User: What chemical problem does this site on the bacterial surface-adhesin protein E-like domain-containing protein pose for a nanobody?

Target: MRQFLAIGILAFPFCAMANWSEYAVQPNGDVHFFDSSRIERQGNVVTVWTRVRYKTSIMAASSYQSRVRINCVDKSEAIVQSTFFSDREWEKPAMATNKNAKPAVPVQDKSPSARLMNLVCGL

Starting nanobody: EVQLVESGGGLVQTGDSLRLSCAASGSTLGIEMEAWFRQAPGKQRELVARVLFNGKTKYADFAKVRFTISRDTAKQTVYLQMSSLRPEDTAVYYCAVFINIQQYWGQGTQVTVSS

Structure prediction before any mutation:
């Protein structure tokens, strides 16, 4: 008597796990991360999620998450979404989320943004 | 370049009211947060009140009843209305703004409350 054990595979929707990679530590102790699992590319433009853990809270925010659009040719960046958190680990409910894109600004030399641009643009 | 100019400080008596103003100029597009801080002699600087881009406020416990943060976006100005002032409110008051992951500070305005 051969019984086939039908193992039901639960089909979970594909949910990309975030992969927060540290890419900068500032002299003031702020730590910068980007999500290497969510890099979007359209031509010369790269869009990526970033995080900052503050050493010392800023106006009652202890961490920050943003969606950043980087132009790899003109070397500019724009914050297109930002979220502040009251804890250092992005675990508490968001304080607020701003979905209004900001104007592009030149990436400053020797900044966390410059390190991120070099990483995601292959510079 | 972002510049912040505080005004409205001074010497007042217990029970008086003051309104502090902070005028922002320069590249102020995309202000995420605006705040007032204070620092008394020999003490650490402390948050008094903060307002988010969406108008949501937070107050320190000492300020929650007596102080009101507000803004006039057309004038790019943030205010701190202080009522029922006490000697322990004596401090240098600073405004600050958060723009493009960067925090900017004013030079501060002195508030002195006499008995």
């Amino acid at each position: 008597m051969r019984q086939f054990l039908a193992i039901g595979i639960l089909a979970f929707p594909f949910c990309a796990m975030a992969n927060w990679s540290e890419y900068a530590v500032q002299p003031n102790g702020d730590v910068h991360f980007f999500d290497s699992s969510r890099i979007e590319r359209q031509g010369n433009v790269v869009t990526v999620w970033t995080r900052v853990r503050y050493k010392t809270s800023i106006m009652a925010a202890s961490s920050y998450q943003s969606r950043v659009r980087i132009n790899c040719v003109d070397k500019s960046e724009a914050i297109v979404q930002s979220t502040f958190f009251s804890d250092r680990e992005w675990e508490k409910p968001a304080m607020a989320t701003n979905k209004n894109a900001k104007p592009a600004v030149p990436v400053q030399d020797k900044s966390p943004s410059a390190r991120l641009m070099n990483l995601v643009c292959g510079l | 370049e972002v510049q912040l100019v505080e005004s409205g400080g001074g010497l007042v008596q217990t029970g008086d009211s003051l309104r502090l103003s902070c005028a922002a100029s320069g590249s102020t597009l995309g202000i995420e947060m605006e705040a007032w801080f204070r620092q008394a002699p020999g003490k650490q600087r402390e948050l008094v009140a903060r307002v988010l881009f969406n108008g949501k406020t937070k107050y320190a416990d000492f300020a929650k009843v007596r102080f009101t943060i507000s803004r006039d976006t057309a004038k790019q100005t943030v205010y701190l209305q202080m009522s029922s002032l006490r000697p322990e409110d004596t401090a240098v008051y600073y405004c600050a703004v958060f723009i493009n992951i960067q925090q900017y500070w004013g030079q501060g305005t002195q508030v002195t409350v006499s008995s």

Expert: The binder must cover a greasy patch, formed by the target's loop residues Ile58 and Met59 and strand residues Phe84 and Met95, while accommodating polar groups such as its Asn98 and Lys102. Every structure and binding effect here is a computed estimate, with nothing measured. Numbering runs sequentially along each chain, without an antibody scheme.

User: In CDR1, the binder's Glu32 hydrogen-bonds to the target's Ser82 and Asn98, touches Phe84 and forms a salt bridge with Lys102. What does E32D do?

Expert: Predicted binding is essentially unchanged, so the baseline, the best design so far, stays. Aspartate loses the target's Ser82 but keeps the other partners, suggesting that this hydrogen bond is dispensable.

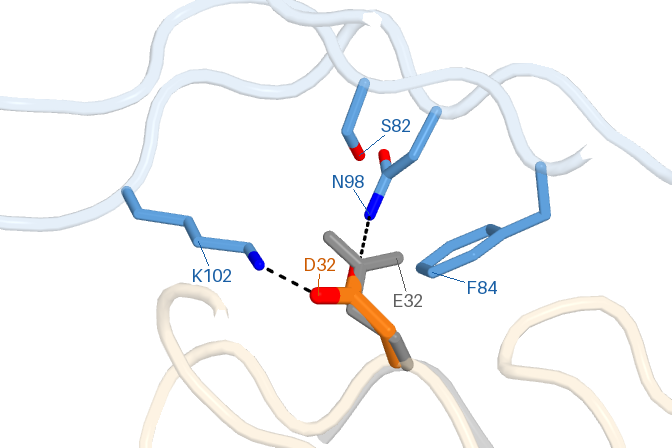
E32D beside the target's Ser82, Phe84, Asn98 and Lys102, with the old side chain gray, the new one orange and target residues blue. Here and below, any dashes link polar atoms that lie close in one sampled model; the text counts only contacts that most of the models share.

User: The binder's Phe53, in CDR2, lies along the target's Ala96, Thr97 and Asn98. What about F53S?

Expert: The calculation strongly disfavors it and finds no reliable binding arrangement. Serine is probably too small and polar to replace a ring covering that strand.

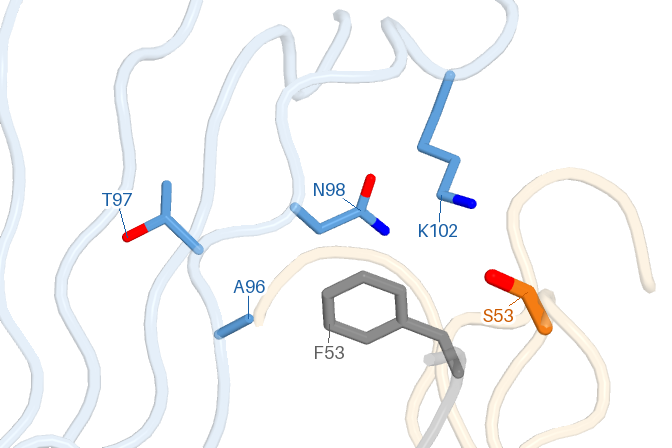
F53S near the target's Ala96, Thr97 and Asn98.

User: Next come L52F and Q102R together. The binder's Leu52 touches the target's Met95, while its Gln102, in CDR3, has no steady partner.

Expert: Predicted binding is stronger, and this mutant becomes the baseline. Phe52 reaches the target's Phe84, Met95 and Ala96, whereas Arg102 only grazes its Gln108. The ring's wider coverage is the likelier cause, though the pair cannot establish that.

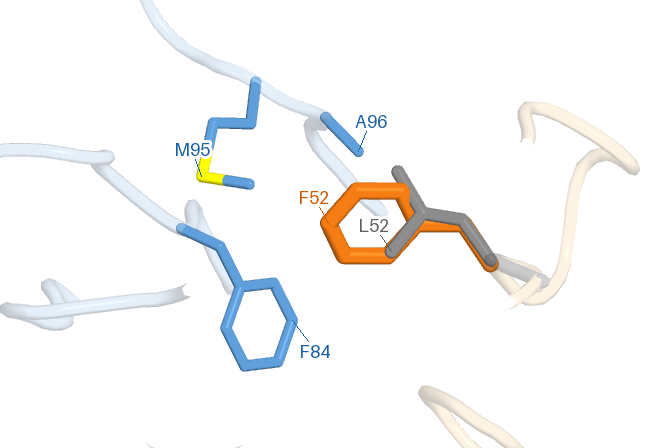
L52F with the target's Phe84, Met95 and Ala96.

User: The binder's Arg50, in CDR2, rests against the target's Met59 and hydrogen-bonds to its backbone. How does R50M fare?

Expert: It underperforms badly in silico. Methionine still touches the target's Met59 but cannot donate that bond, and the binder's Ala35, Phe52 and Lys58 lose contacts too. Arginine may hold the target loop in position.

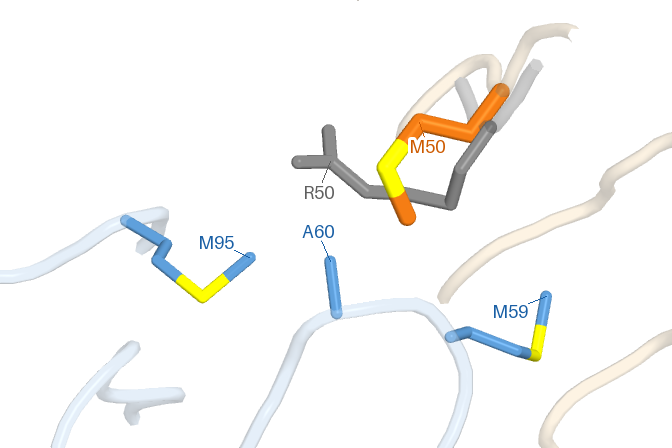
R50M near the target's Met59 and Ala60.

User: What about E32D with I99L? The binder's Glu32 has its original partners, and its Ile99, in CDR3, makes no lasting contact.

Expert: The calculation favors the pair, and both carry forward. Asp32 keeps the target's Phe84, Asn98 and Lys102. That lysine also brushes the binder's Leu99 and gains a hydrogen bond to its Gly30 backbone. E32D alone was neutral earlier, so leucine or the combination may help seat the lysine.

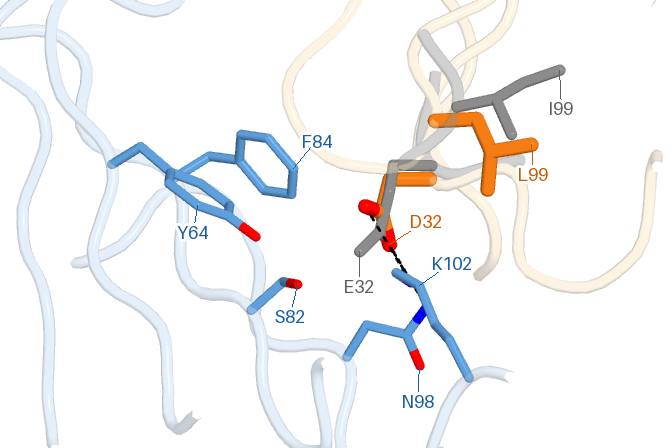
E32D and I99L with the target's Phe84, Asn98 and Lys102.

User: Now D32E with F53Y. The binder's Asp32 has the contacts just described, and its Phe53 lies against the target's Thr97 and Asn98.

Expert: Predicted binding is much weaker. Glu32 keeps the salt bridge but hydrogen-bonds to the target's Tyr64 and Ser82 instead of Asn98, and Tyr53 bonds to the target's Thr97 backbone. The binder's Gly30 loses its bond. New hydrogen bonds may not repay lost ones, but neither mutation can be singled out.

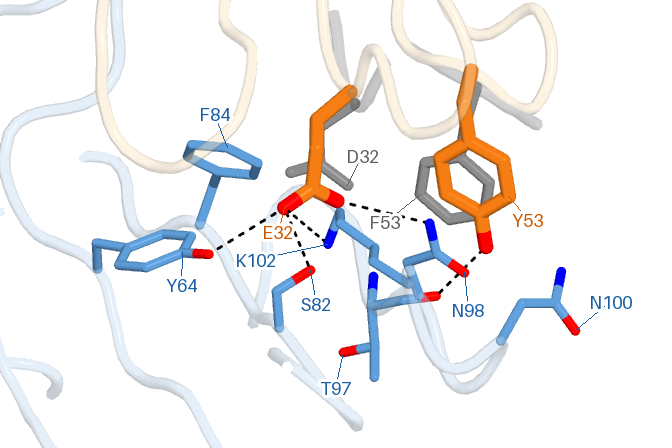
D32E and F53Y with the target's Tyr64, Ser82, Thr97 and Lys102.

User: The binder's Phe52 spans the target's Phe84, Met95 and Ala96. What happens with F52L alone?

Expert: The mutant underperforms in silico. Leucine retains only the target's Met95, although the binder's Phe53 regains the target's Ala96. This isolates position 52 and supports the idea that the ring's reach matters.

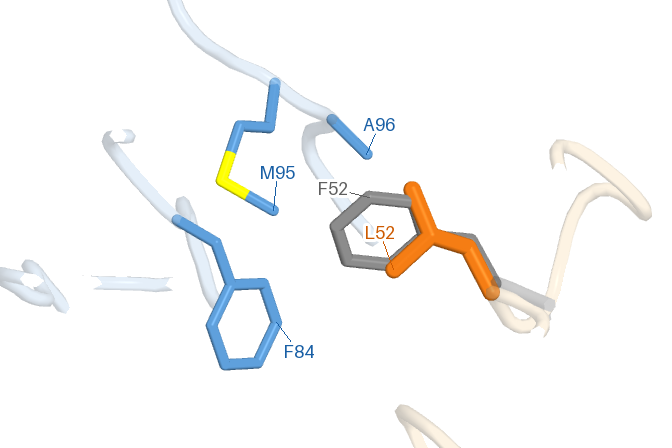
F52L beside the target's Phe84, Met95 and Ala96.

User: And D32I with F98L? The binder's Asp32 pairs with the target's Asn98 and Lys102, while its Phe98, in CDR3, contacts the target's Ile58, Met59 and Phe84.

Expert: These are heavily disfavored by the calculation, which cannot place the binder with confidence. Losing either the charge or the central ring could be responsible.

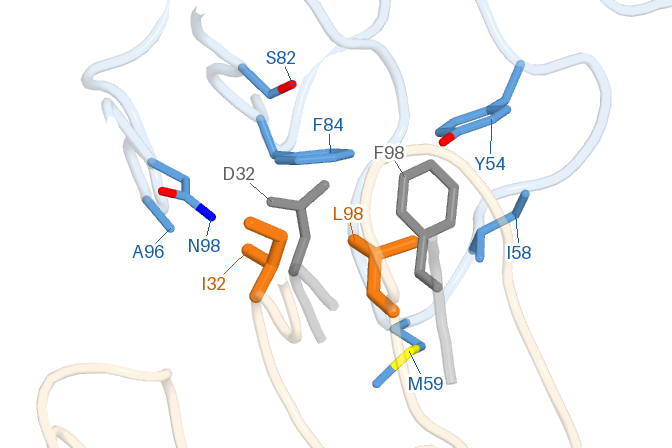
D32I and F98L with the target's Ile58, Met59, Phe84 and Asn98.

User: What does F98Y do to that same ring against the target's Ile58, Met59 and Phe84?

Expert: It outperforms the baseline in silico and replaces it. Tyrosine keeps those contacts and adds packing and a hydrogen bond with the target's Tyr54. The binder's Phe53 also picks up the target's Ala96, and its Leu99 settles against the target's Lys102. The hydroxyl apparently finds a partner without sacrificing hydrophobic coverage.

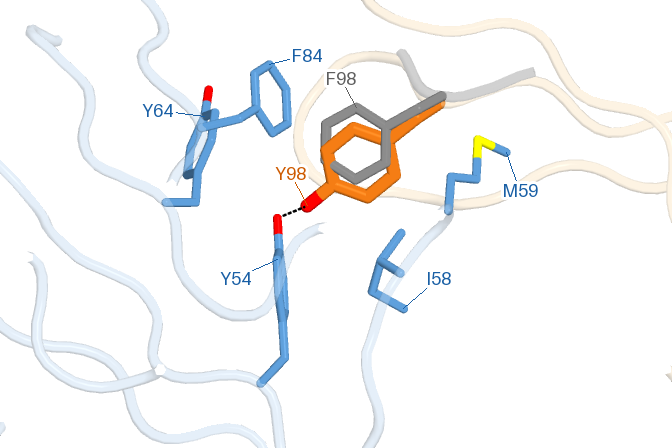
F98Y among the target's Tyr54, Ile58, Met59 and Phe84.

User: The binder's Phe52 and Phe53 together cover the target's Phe84 and Met95 through Asn98. What about F52N with F53L?

Expert: Predicted binding is far weaker, and no dependable complex emerges. Removing both rings probably strips too much nonpolar surface from CDR2.

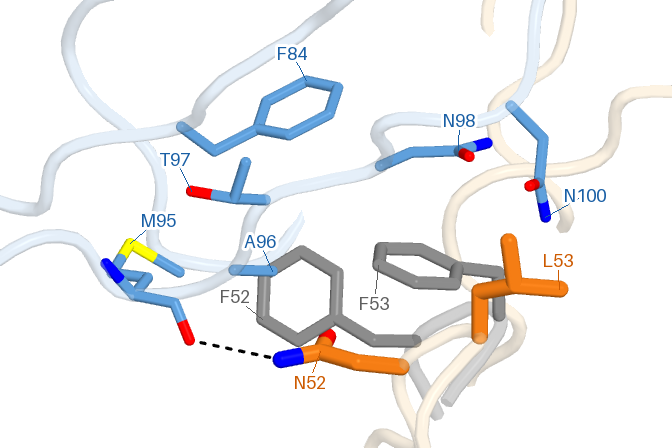
F52N and F53L near the target's Phe84 and Met95 through Asn98.

User: How about F53L with I101A? The binder's Phe53 covers the target's Ala96 through Asn98, and its Ile101, in CDR3, meets the target's Tyr64 and Ile79.

Expert: The calculation disfavors this mutant by a wide margin. Leu53 only skims the target's Asn98 and Asn100, and Ala101 scarcely reaches its old partners. Both smaller side chains seem to leave gaps, with the share of each unknown.

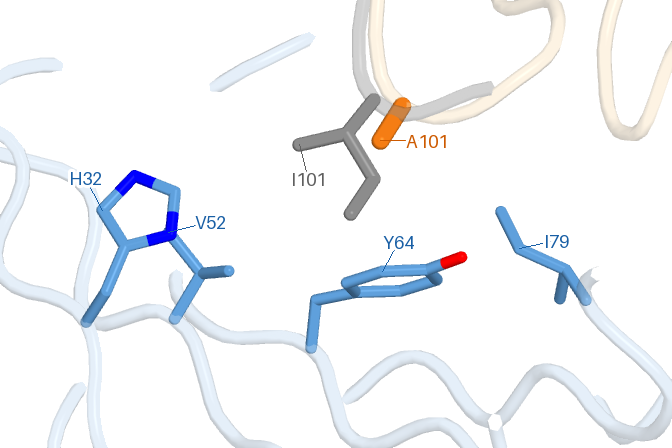
I101A near the target's Tyr64 and Ile79.

User: Next are Y98F and Q103M. The binder's Tyr98 bonds to the target's Tyr54, and its Gln103, in CDR3, lies against the target's Ile58 and Met59.

Expert: Predicted binding weakens. Met103 keeps glutamine's contacts, but Phe98 loses the target's Tyr54, and the binder's Leu99 slips off the target's Lys102. The binder's Arg102 gains a bond to the target's Gln108. Given the F98Y result, the missing hydroxyl is the likelier cause.

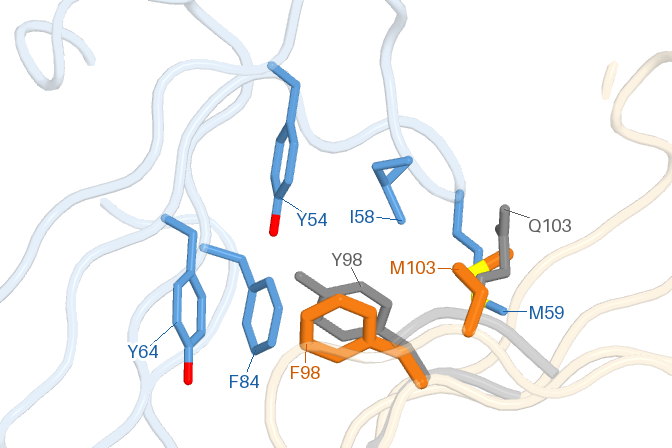
Y98F and Q103M with the target's Tyr54, Ile58 and Met59.

User: What of D32E with I101P? The binder's Asp32 engages the target's Phe84, Asn98 and Lys102, and its Ile101 the target's Tyr64 and Ile79.

Expert: In silico, the pair underperforms severely. Glu32 keeps those partners, but Pro101 has no stable contact, and the binder's Asn100 takes over the target's Tyr64 and Ile79. Proline may reshape CDR3, although its effect is not isolated.

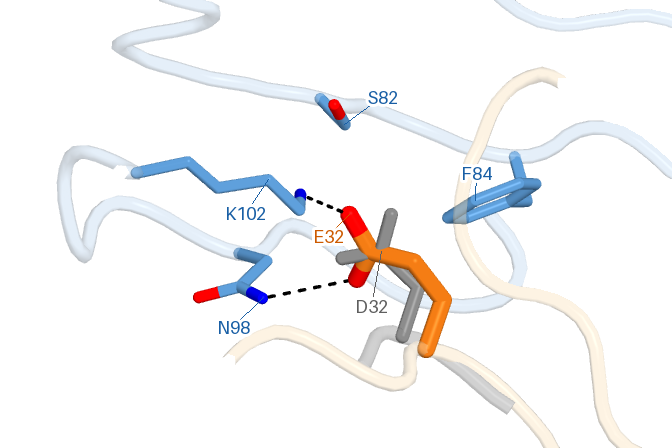
D32E beside the target's Phe84, Asn98 and Lys102.

User: And F52M with L99I? The binder's Phe52 touches the target's Phe84, Met95 and Ala96, and its Leu99 the target's Lys102.

Expert: Much weaker binding is predicted. Met52 keeps the same partners, so its contacts do not explain this. Ile99 hardly reaches the lysine, and amid other shifts the binder's Asp32 loses its bond to the target's Asn98. Side-chain shape may matter at either position.

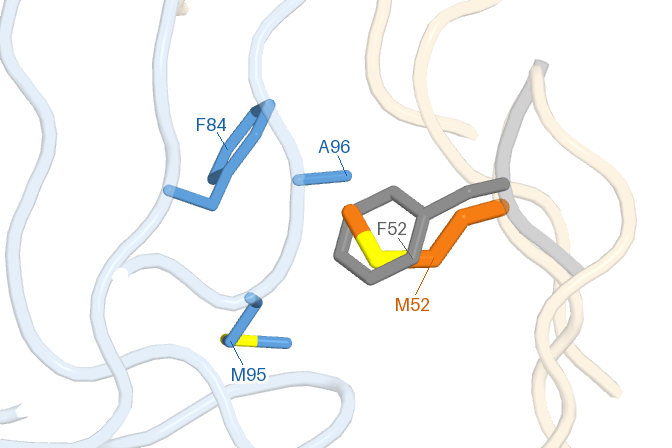
F52M with the target's Phe84, Met95 and Ala96.

User: The binder's Ala96 lightly touches the target's Met59, and its Tyr98 contacts the target's Tyr54, Ile58, Met59 and Phe84. What do A96T and Y98N do?

Expert: They are strongly disfavored by the calculation. Thr96 meets the target's Met59 more fully, but Asn98 retains only the target's Phe84. A small amide probably cannot fill the ring's space.

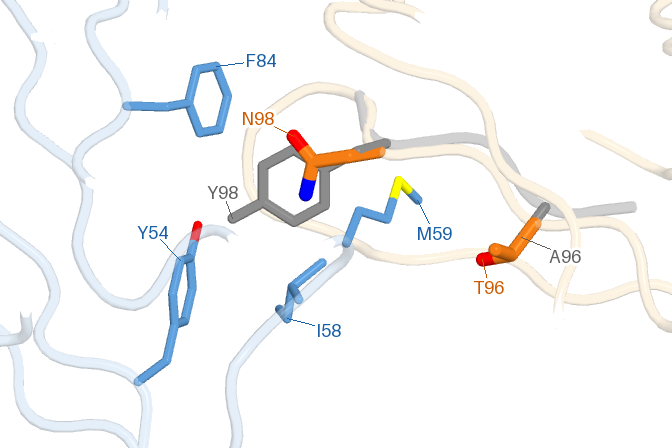
A96T and Y98N with the target's Tyr54, Ile58, Met59 and Phe84.

User: What about Y98L alone, putting leucine among those same target residues?

Expert: Predicted binding falls sharply. Leucine keeps the target's Met59 and Phe84 but misses Tyr54 and Ile58, and the binder's Leu47, Phe52 and Phe53 each lose a contact. Hydrophobicity alone seems insufficient here.

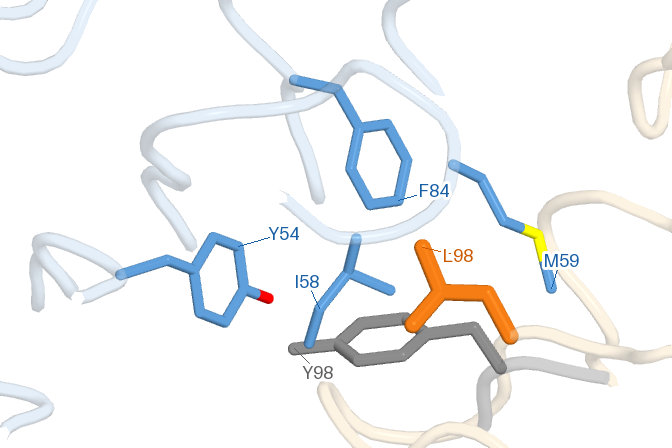
Y98L among the target's Tyr54, Ile58, Met59 and Phe84.

User: The binder's Leu29, in CDR1, touches the target's Pro103, and its Gln103 the target's Ile58 and Met59. How do L29F and Q103M fare?

Expert: The calculation is about indifferent, and the baseline stays. Both replacements keep their partners, suggesting tolerant positions.

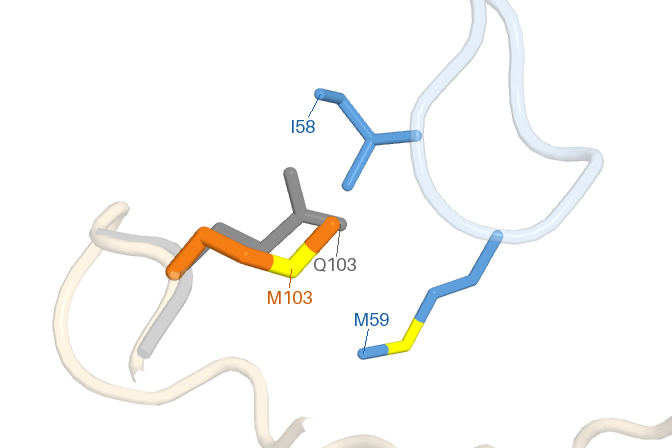
Q103M beside the target's Ile58 and Met59.

User: Which design is best overall?

Expert: The one carrying E32D, L52F, F98Y, I99L and Q102R. Its predicted binding is much stronger than the start's, and its interface is modelled confidently.

Final nanobody: EVQLVESGGGLVQTGDSLRLSCAASGSTLGIDMEAWFRQAPGKQRELVARVFFNGKTKYADFAKVRFTISRDTAKQTVYLQMSSLRPEDTAVYYCAVYLNIRQYWGQGTQVTVSS

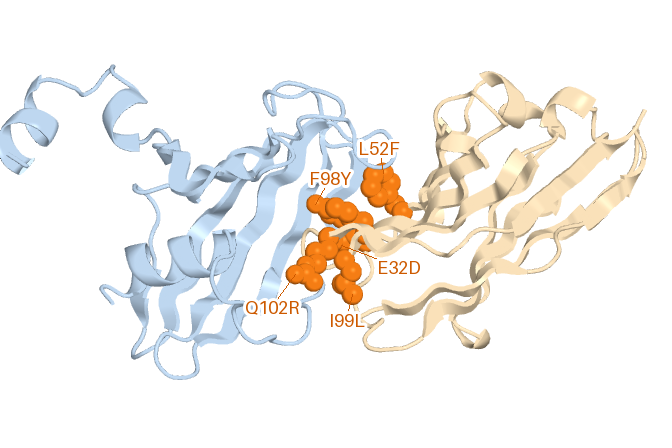
The final complex, with the target pale blue, the binder pale orange and side chains that differ from the start as orange spheres.

User: What does this target want from a binder?

Expert: The predictions favor aromatic coverage with well-placed polar anchors. The binder's Tyr98 fills the hydrophobic patch and bonds to the target's Tyr54, while its Phe52 and Phe53 cover the strand from the target's Met95 to Asn98. The binder's Arg50 holds the backbone of the target's Met59, whose side chain also meets the binder's Met33, Ala35, Phe37 and Leu47.

With evidence mostly from paired mutations, the predictions also favor an acid at binder position 32, preferably aspartate, and leucine at 99, both facing the target's Lys102, plus isoleucine at 101 against the target's Tyr64 and Ile79. They disfavor shrinking the rings, removing arginine's hydrogen bond, and the mutants that put alanine or proline at 101.